# Designing a minibinder against an Acinetobacter LysM domain-containing protein

The target was a LysM domain-containing protein from the Acinetobacter calcoaceticus/baumannii complex.

Target sequence: MSNIHIVKKGDTLWGISNKYHIKLNELIEINGLYGRKKNLLKIGQQIYLEKENVKKYDTTLVIKIYDLKWEPITHGKLLLEYDDKCHLATSNDKGVIEDIQIEDALKGIKISFYTLKNKFELIAHHKTLPLGKKILKLSSRAMMIKGNTYKVEGIPRTNTKTIEKELKVALLHK

Starting binder: MLKEKTYYVFSFESEDGELYNIQAPKQKGKSALEIAKIAIKISKKRGYKNPVLNSYFPRKVYE

Folding the sequences together gives this model.
């Protein structure tokens, strides 16, 4: 996972330092929690456990992946390209990849899904990313790759062509 | 018997800061940006406000 502890009710820096076997003064230094700050931990506050994790990230992504029917894709493998590096990730039991920390939002992200054809295929490309913690929802047409059998479903051709087009596009997200 | 179809995958950001993708089939006689306008309508029908297109790419599907 990450080298970050999320503050919970009852936490103190001393307690956290003991839990992770880190000298208290090192934990204070890593997080800049001098003076009164060391006594004012807020529930949900992130406490970094190693210096290398005290980086200013432009963007933190939570990626949620769904099949054509809007069901979570659990244990799906993703190739993520950000910060000029390739990163492998696997979705959890809820179809989620949490806390992807990105240093340079201006370089964006490319996301590829590992398919039944035993290769990664691009499913999303954001050339730039917004700052802060953001949710990225992907309707992965990885099910479309499973489904050389999947079809873009639509209403039969009638006098509703505009609605048919919108329904076909919408089914890619359901 | 399988036919090749081209879809565009559009990457959007909503005013609320949510990121998402939309895929739409390529249509004869329409540019990718014209198809993007359809994707924007779908985004709005799904409740995304002021969707902004970040990028797109073509993807081939066999069906």
């Amino acid at each position: 996972m990450s080298n970050i502890h999320i503050v919970k009710k009852g936490d103190t820096l001393w307690g956290i330092s003991n839990k992770y076997h880190i000298k208290l003064n090192e934990l204070i230094e890593i997080n800049g929690l001098y003076g009164r700050k060391k006594n004012l931990l807020k529930i949900g506050q992130q406490i970094y456990l190693e210096k290398e994790n005290v980086k200013k990230y432009d963007t933190t992504l939570v990626i949620k992946i769904y099949d054509l029917k809007w069901e979570p894709i659990t244990h799906g493998k993703l190739l993520l390209e950000y910060d000029d590096k390739c990163h492998l990730a696997t979705s959890n039991d809820k179809g989620v990849i949490e806390d992807i920390q990105i240093e340079d939002a201006l370089k964006g992200i490319k996301i590829s899904f590992y398919t039944l054809k035993n290769k990664f295929e691009l499913i999303a490309h954001h050339k730039t990313l917004p700052l802060g913690k953001k949710i990225l929802k992907l309707s992965s047409r990885a099910m479309m790759i499973k489904g050389n059998t999947y079809k873009v479903e639509g209403i039969p051709r009638t006098n509703t062509k505009t609605i048919e087009k919108e329904l076909k596009v919408a089914l890619l997200h359901k | 018997m399988l036919k090749e179809k081209t879809y565009y995958v559009f990457s959007f950001e909503s005013e609320d800061g949510e990121l998402y993708n939309i895929q739409a089939p390529k249509q004869k006689g329409k540019s990718a940006l014209e198809i993007a306008k359809i994707a924007i309508k779908i985004s709005k029908k799904r409740g995304y406000k002021n969707p902004v297109l970040n990028s797109y790419f073509p993807r081939k599907v066999y069906e």

All structures and effects on binding described here were computed, not measured.

## Variant 1: E13Q

In the binder's first strand, E13 rested against target P130. Swapping it for glutamine left predicted affinity about the same, so the starting design remained the current lead. The pose shifted, but Q13 still met P130, suggesting that this contact did not need a charge.

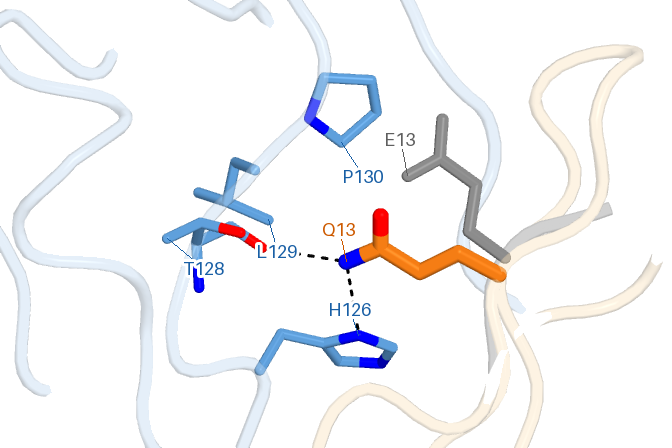
E13Q near target H126, T128 and P130, with the old side chain gray, the new one orange and target residues blue. Dashes in these pictures mark polar contacts in a single prediction; the text follows the consensus of the predictions, so the two can differ.

## Variant 2: R46A

R46, in the binder's helix, only grazed target W70. With alanine there, predicted binding was weaker, and the binder could not be placed reliably. So faint a contact did not explain the loss.

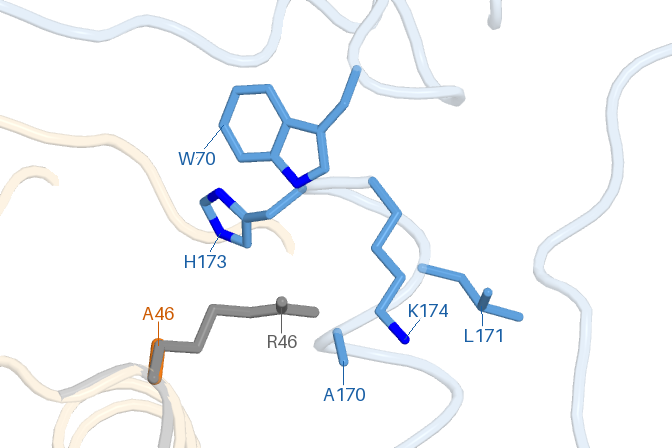
R46A overlaid on the earlier pose, near target W70 and L171.

## Variant 3: F57E

F57, in the binder's third strand, lay across target L122, I123, A124 and H125. The glutamate variant was predicted to bind worse. Its position on the target became uncertain, probably because a charged carboxylate was a poor substitute for a ring covering this largely nonpolar stretch.

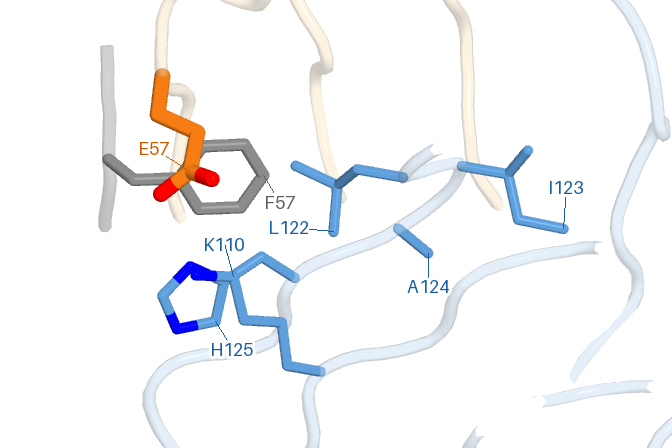
F57E beside target L122, I123, A124 and H125.

## Variant 4: E18Y/I38V

Binder E18, in the second strand, formed a salt bridge with target K137, while I38 in the helix had no lasting target contact. Predicted affinity decreased, and no dependable binding arrangement emerged. Tyrosine could not preserve the charge pair, but the smaller valine might also have loosened the binder's fold.

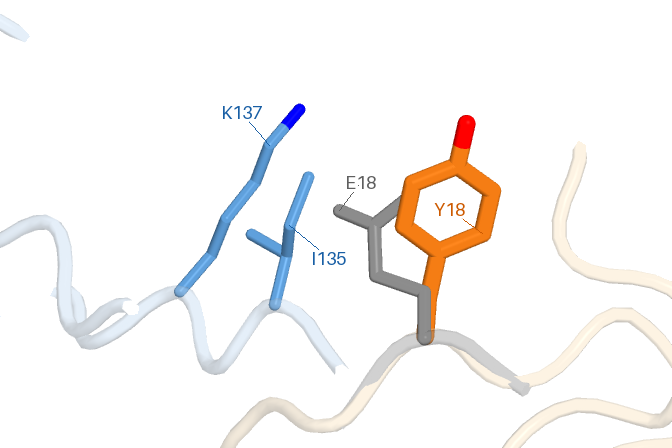
E18Y overlaid on the earlier pose, near target I135 and K137.

## Variant 5: Y7D/L19F

Y7, in the binder's first strand, leaned on target R141. L19, in the second, nestled among target H126, P130 and L136, and its backbone hydrogen-bonded to those of I135 and K137. The double swap gave lower predicted affinity and an uncertain pose. Aspartate removed a broad aromatic surface, and phenylalanine may have crowded the leucine's site; either could have been responsible.

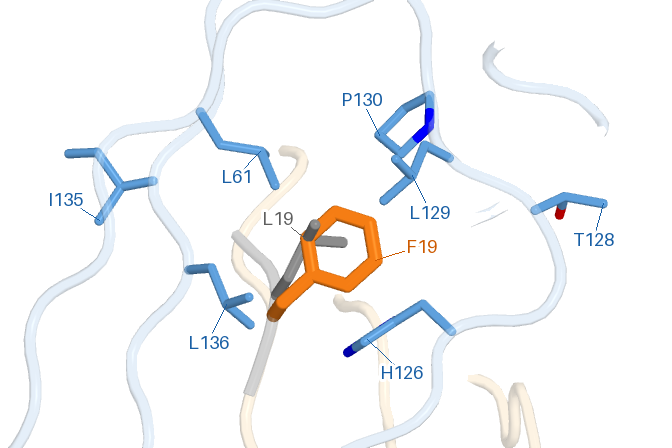
L19F overlaid on the earlier pose, among target H126, P130 and L136.

## Variant 6: E13Q/Q23H

Binder E13 touched target P130, and Q23, in the second strand, lay against target R141. Predicted binding was stronger with both swaps, and this variant became the current lead.

Q13 now hydrogen-bonded to target H126 and the backbone of T128. H23 kept the R141 contact and added a hydrogen bond from its backbone to target E164. Binder I22, A24 and K30 also reached target I163, L167 and L171, respectively. Since E13Q alone had been neutral, the gain probably came from the histidine or the combination.

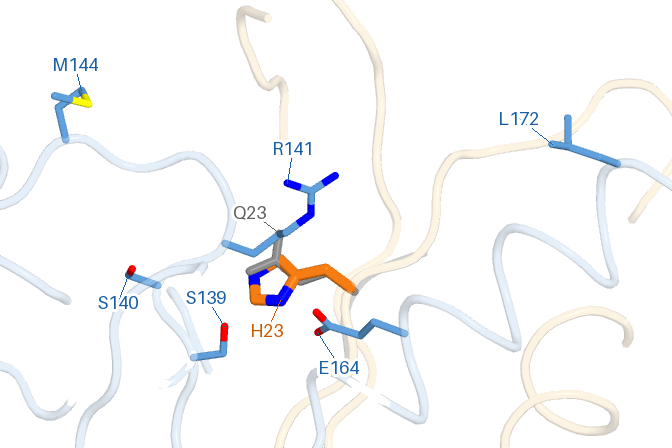
Q23H near target S140, R141 and E164.

## Variant 7: F12S/N54K

F12, in the binder's first strand, brushed target H126. N54, in the third, touched H126 and hydrogen-bonded to T128 and the backbones of K127 and T128. Predicted affinity was much lower, with no well-defined complex. Lysine may have been too long for these close bonds, or losing the phenylalanine may have weakened the binder's core.

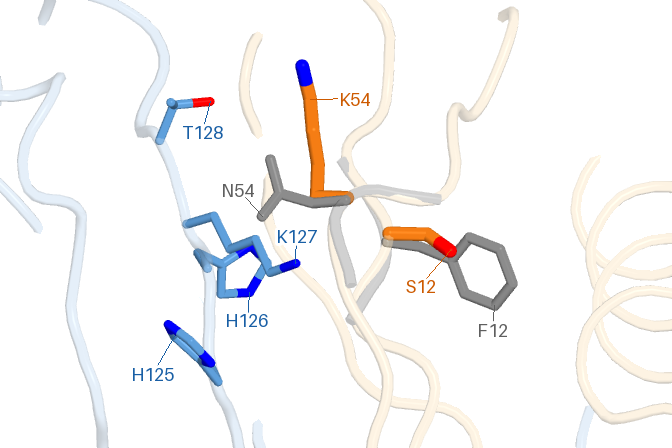
N54K and F12S overlaid on the earlier pose, near target H125 to T128.

## Variant 8: I35D/V52R

I35, in the binder's helix, made nonpolar contacts with target L167 and L171, while V52 in the third strand had no regular partner on the target. Predicted affinity increased greatly, and both swaps were carried forward.

Neither new residue held a steady target contact. Binder I22, H23 and A24 lost their links to target I163, E164 and L167, while binder Y20 gained target K137 and binder Y62 gained target K117. Releasing the target's C-terminal segment may have let the strands settle better, although neither swap was tested alone.

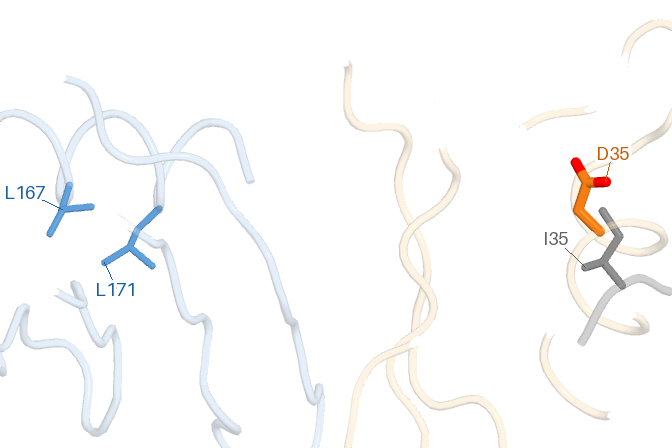
I35D with target L167 and L171.

## Variant 9: Y20N

Y20, in the binder's second strand, rested against target K137. Asparagine made predicted binding much weaker. The pose moved, and N20 only skimmed target H126 and L136. New hydrogen bonds formed elsewhere, but binder L19 lost its backbone pairing with I135 and K137, and binder N21 lost its bond to I123. The tyrosine may have helped hold this strand in place.

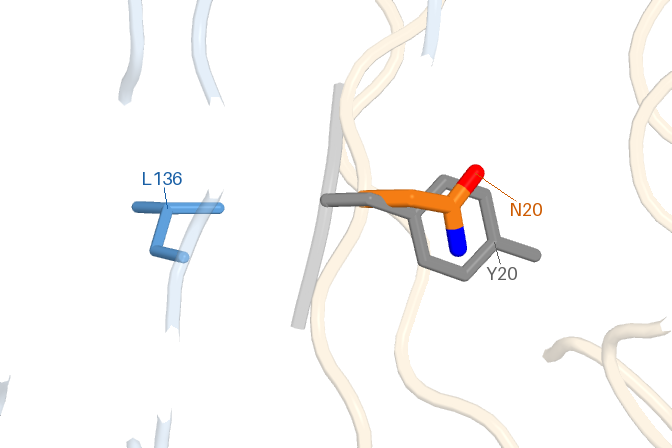
Y20N near target L136, with the old binder overlaid on the new pose.

## Variant 10: E18Q/R59K

In the current lead, E18 made only glancing contact with target I135 and K137. R59, in the third strand, formed a salt bridge with target E121 and a hydrogen bond to the backbone of S140. Though chemically conservative, the pair was predicted to bind far worse and yielded no reliable pose. Lysine lacks arginine's branched tip and may have been unable to reach both partners, but the charge lost at position 18 could also have mattered.

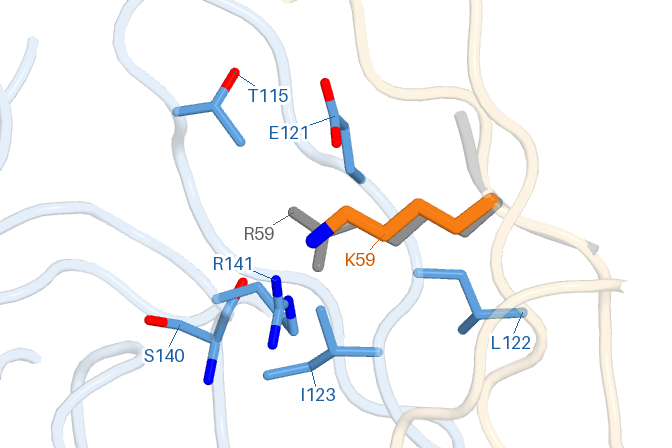
R59K overlaid on the earlier pose, near target E121 and S140.

## Variant 11: S55K/Y62F

Both swaps fell in the binder's third strand. S55 hydrogen-bonded to the backbone of target H125 and touched K127, while Y62 lay against target K117. Predicted affinity decreased sharply, and the binder's placement was unresolved. A lysine at 55 would have put bulk and positive charge beside K127, though the missing tyrosine hydroxyl might have contributed.

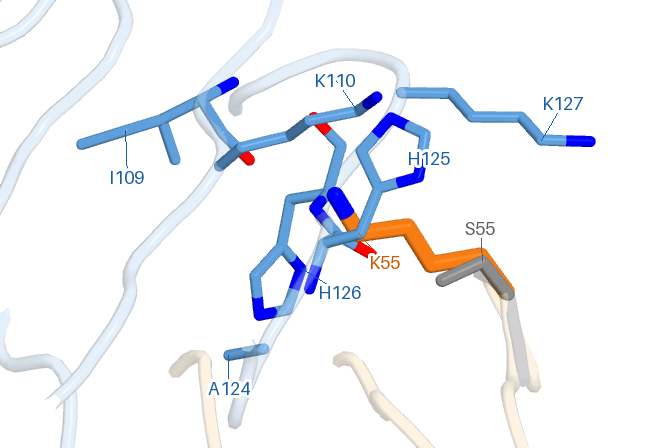
S55K overlaid on the earlier pose, near target H125 and K127.

## Variant 12: R46F/S55K

Here the swap at binder S55, the partner of target H125 and K127, accompanied one at R46, which lightly touched target W70. Predicted binding was much weaker, again without a trustworthy pose. The shared S55K was a plausible cause, but position 46 had already proved sensitive on its own.

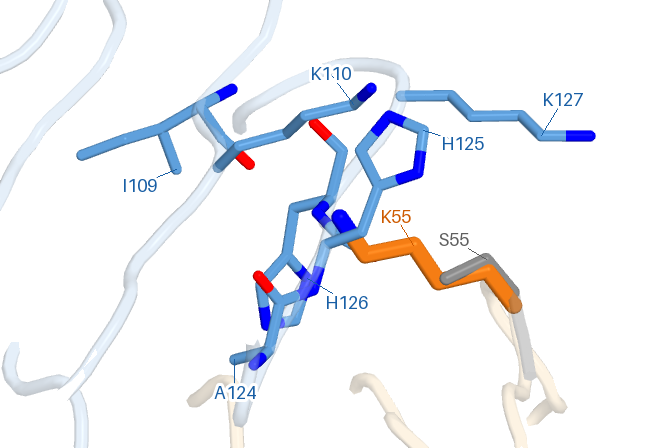
S55K overlaid on the earlier pose, beside target A124 to K127.

## Variant 13: N54S

Binder N54 now touched target H126 and hydrogen-bonded to the backbone of K127. With serine, predicted affinity was higher, and this variant became the current lead. S54 kept the K127 bond but gave up the H126 contact, and binder L19 gained a contact with target K134. The shorter side chain may have preserved the useful bond while allowing a closer fit nearby.

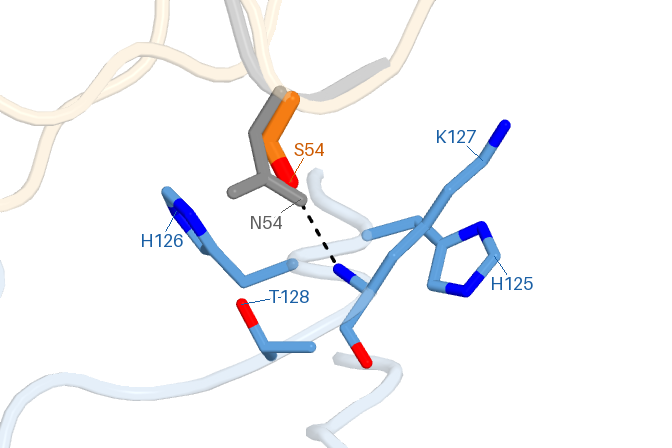
N54S beside target H125, H126, K127 and T128.

## Variant 14: D35I/S54N

These swaps restored two starting residues. Binder D35 had no persistent target contact, and S54 bonded to the backbone of target K127. The variant was predicted to bind much worse.

In a shifted pose, I35 regained target L167 and L171, binder I22 met T160, I163 and E164, and N54 added bonds to T128. However, the salt bridge from binder R59 to target E121 disappeared, as did the packing of binder S55 against H125. The added contacts apparently came at the expense of more useful ones along the third strand.

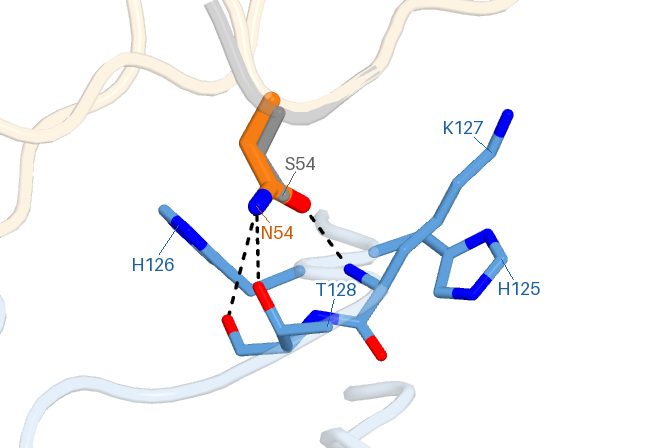
S54N near target H126, K127 and T128, with the old binder overlaid on the new pose.

## Variant 15: Y20N

In the current lead, Y20 was only in light contact with target H126, L136 and K137. Replacing it with asparagine greatly decreased predicted affinity. N20 still grazed H126 and L136, and binder N21 gained contacts, but binder L19 lost K134 and its backbone pairing with I135, while Q13 lost its H126 bond. As before, the tyrosine seemed to matter by supporting its neighbors.

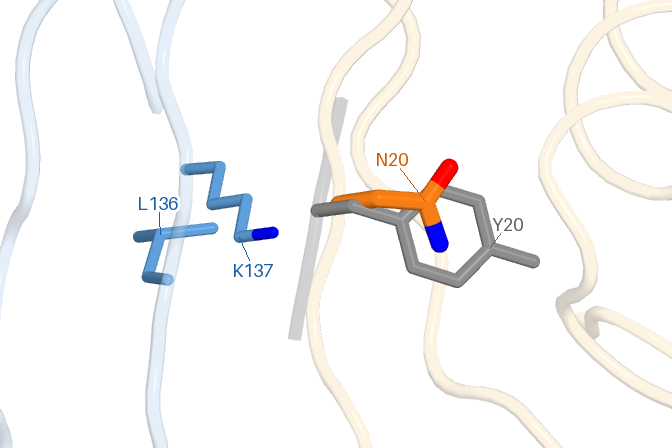
Y20N near target L136 and K137.

## Variant 16: L19W

Binder L19 sat among target H126, P130, K134 and L136, with backbone bonds to I135 and K137. With tryptophan, predicted binding was far weaker, and no convincing complex formed. The large ring system probably could not fit without disrupting the strand pairing, consistent with the earlier variant containing L19F.

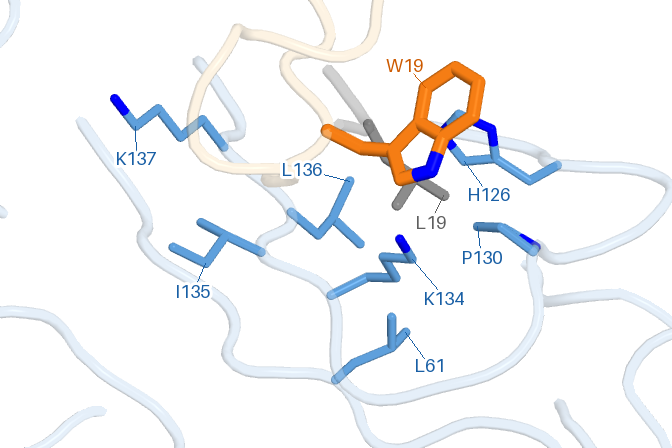
L19W overlaid on the earlier pose, among target H126, P130, K134 and L136.

## Variant 17: S54R/K60I

In the binder's third strand, S54 bonded to the backbone of target K127, and K60 just reached target E121. Predicted affinity was much lower, and the pose was poorly defined. Like the earlier lysine, arginine at 54 may have been too long and too positive beside K127, but neither had been tested without a second swap.

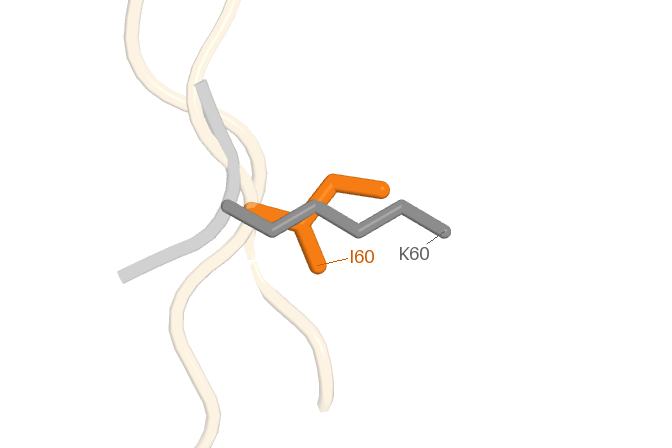
K60I overlaid on the earlier pose, with no target residue close enough to draw.

## Variant 18: N21E/K60Q

N21, in the binder's second strand, hydrogen-bonded to the backbones of target I123 and S139, paired its own backbone with K137, and touched L138. Binder K60 lay at the fringe of target E121. Together, the swaps were predicted to bind far worse.

The pose shifted: E21 touched A124 and L138 and bonded to H126, while Q60 had no stable contact. Binder L19 lost K134 and its backbone bonds to I135 and K137. Glutamate cannot donate hydrogen bonds as asparagine's amide does, which may have unseated the strand, though K60Q could have contributed.

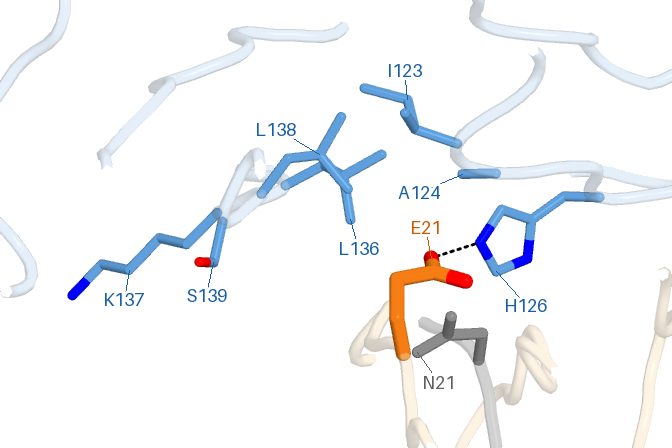
N21E among target I123, A124, H126, L138 and S139.

## Variant 19: K60Y

This swap changed only binder K60, which had marginal contact with target E121. Predicted affinity decreased. The pose shifted, and Y60 merely brushed target K117. Loss of a loose attraction to E121 would fit all three swaps tried here, but the contacts were too slight to establish that.

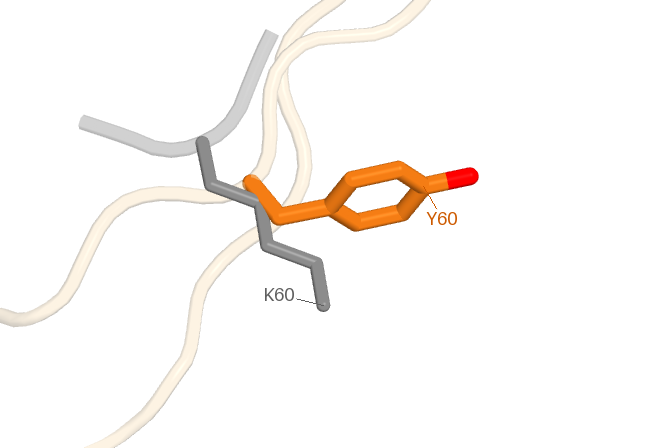
K60Y, with no target residue close enough to draw.

## The overall best design

Variant 13 was the best design, carrying E13Q/Q23H/I35D/V52R/N54S. Its predicted binding was much stronger than that of the starting binder, and its interface was modelled with confidence.

Final binder: MLKEKTYYVFSFQSEDGELYNIHAPKQKGKSALEDAKIAIKISKKRGYKNPRLSSYFPRKVYE

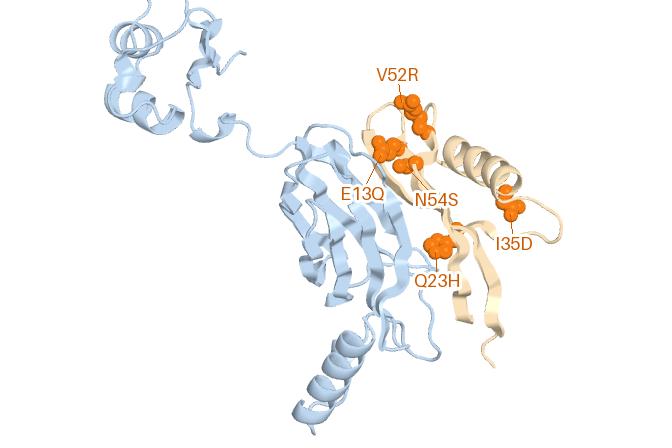
The final complex, with the target pale blue, the binder pale orange and side chains that differ from the start as orange spheres.

## What this target wants from a binder

The predictions favored a binder whose strands engaged two target stretches, E121 to P130 and K134 to R141. Binder positions 19 and 21 paired backbones with the latter. Position 19 suited a medium-sized nonpolar leucine, and position 21 an asparagine that reached the backbones of I123 and S139. Between them, Y20 appeared to steady the strand.

Along the other stretch, the favored design used small hydroxyl-bearing serines at 11, 54 and 55 to bond with the backbones of target H125 and K127, and the amide of Q13 to reach H126 and T128. Aromatic F57 covered target L122 to A124, with V9 also meeting I123, and R59 linked E121 to S140. Binder Y7, H23 and E63 surrounded target R141, while Y62 rested against K117.

The predictions also favored keeping R46 and K60 and the D35/R52 pair, despite their scant direct contacts. They argued against tryptophan at 19, asparagine at 20 and glutamate at 57. Less certainly, because these came from paired swaps, they disfavored glutamate at 21, long positive side chains at 54 or 55, and extra nonpolar contacts with the target's C-terminal segment at the expense of the strands.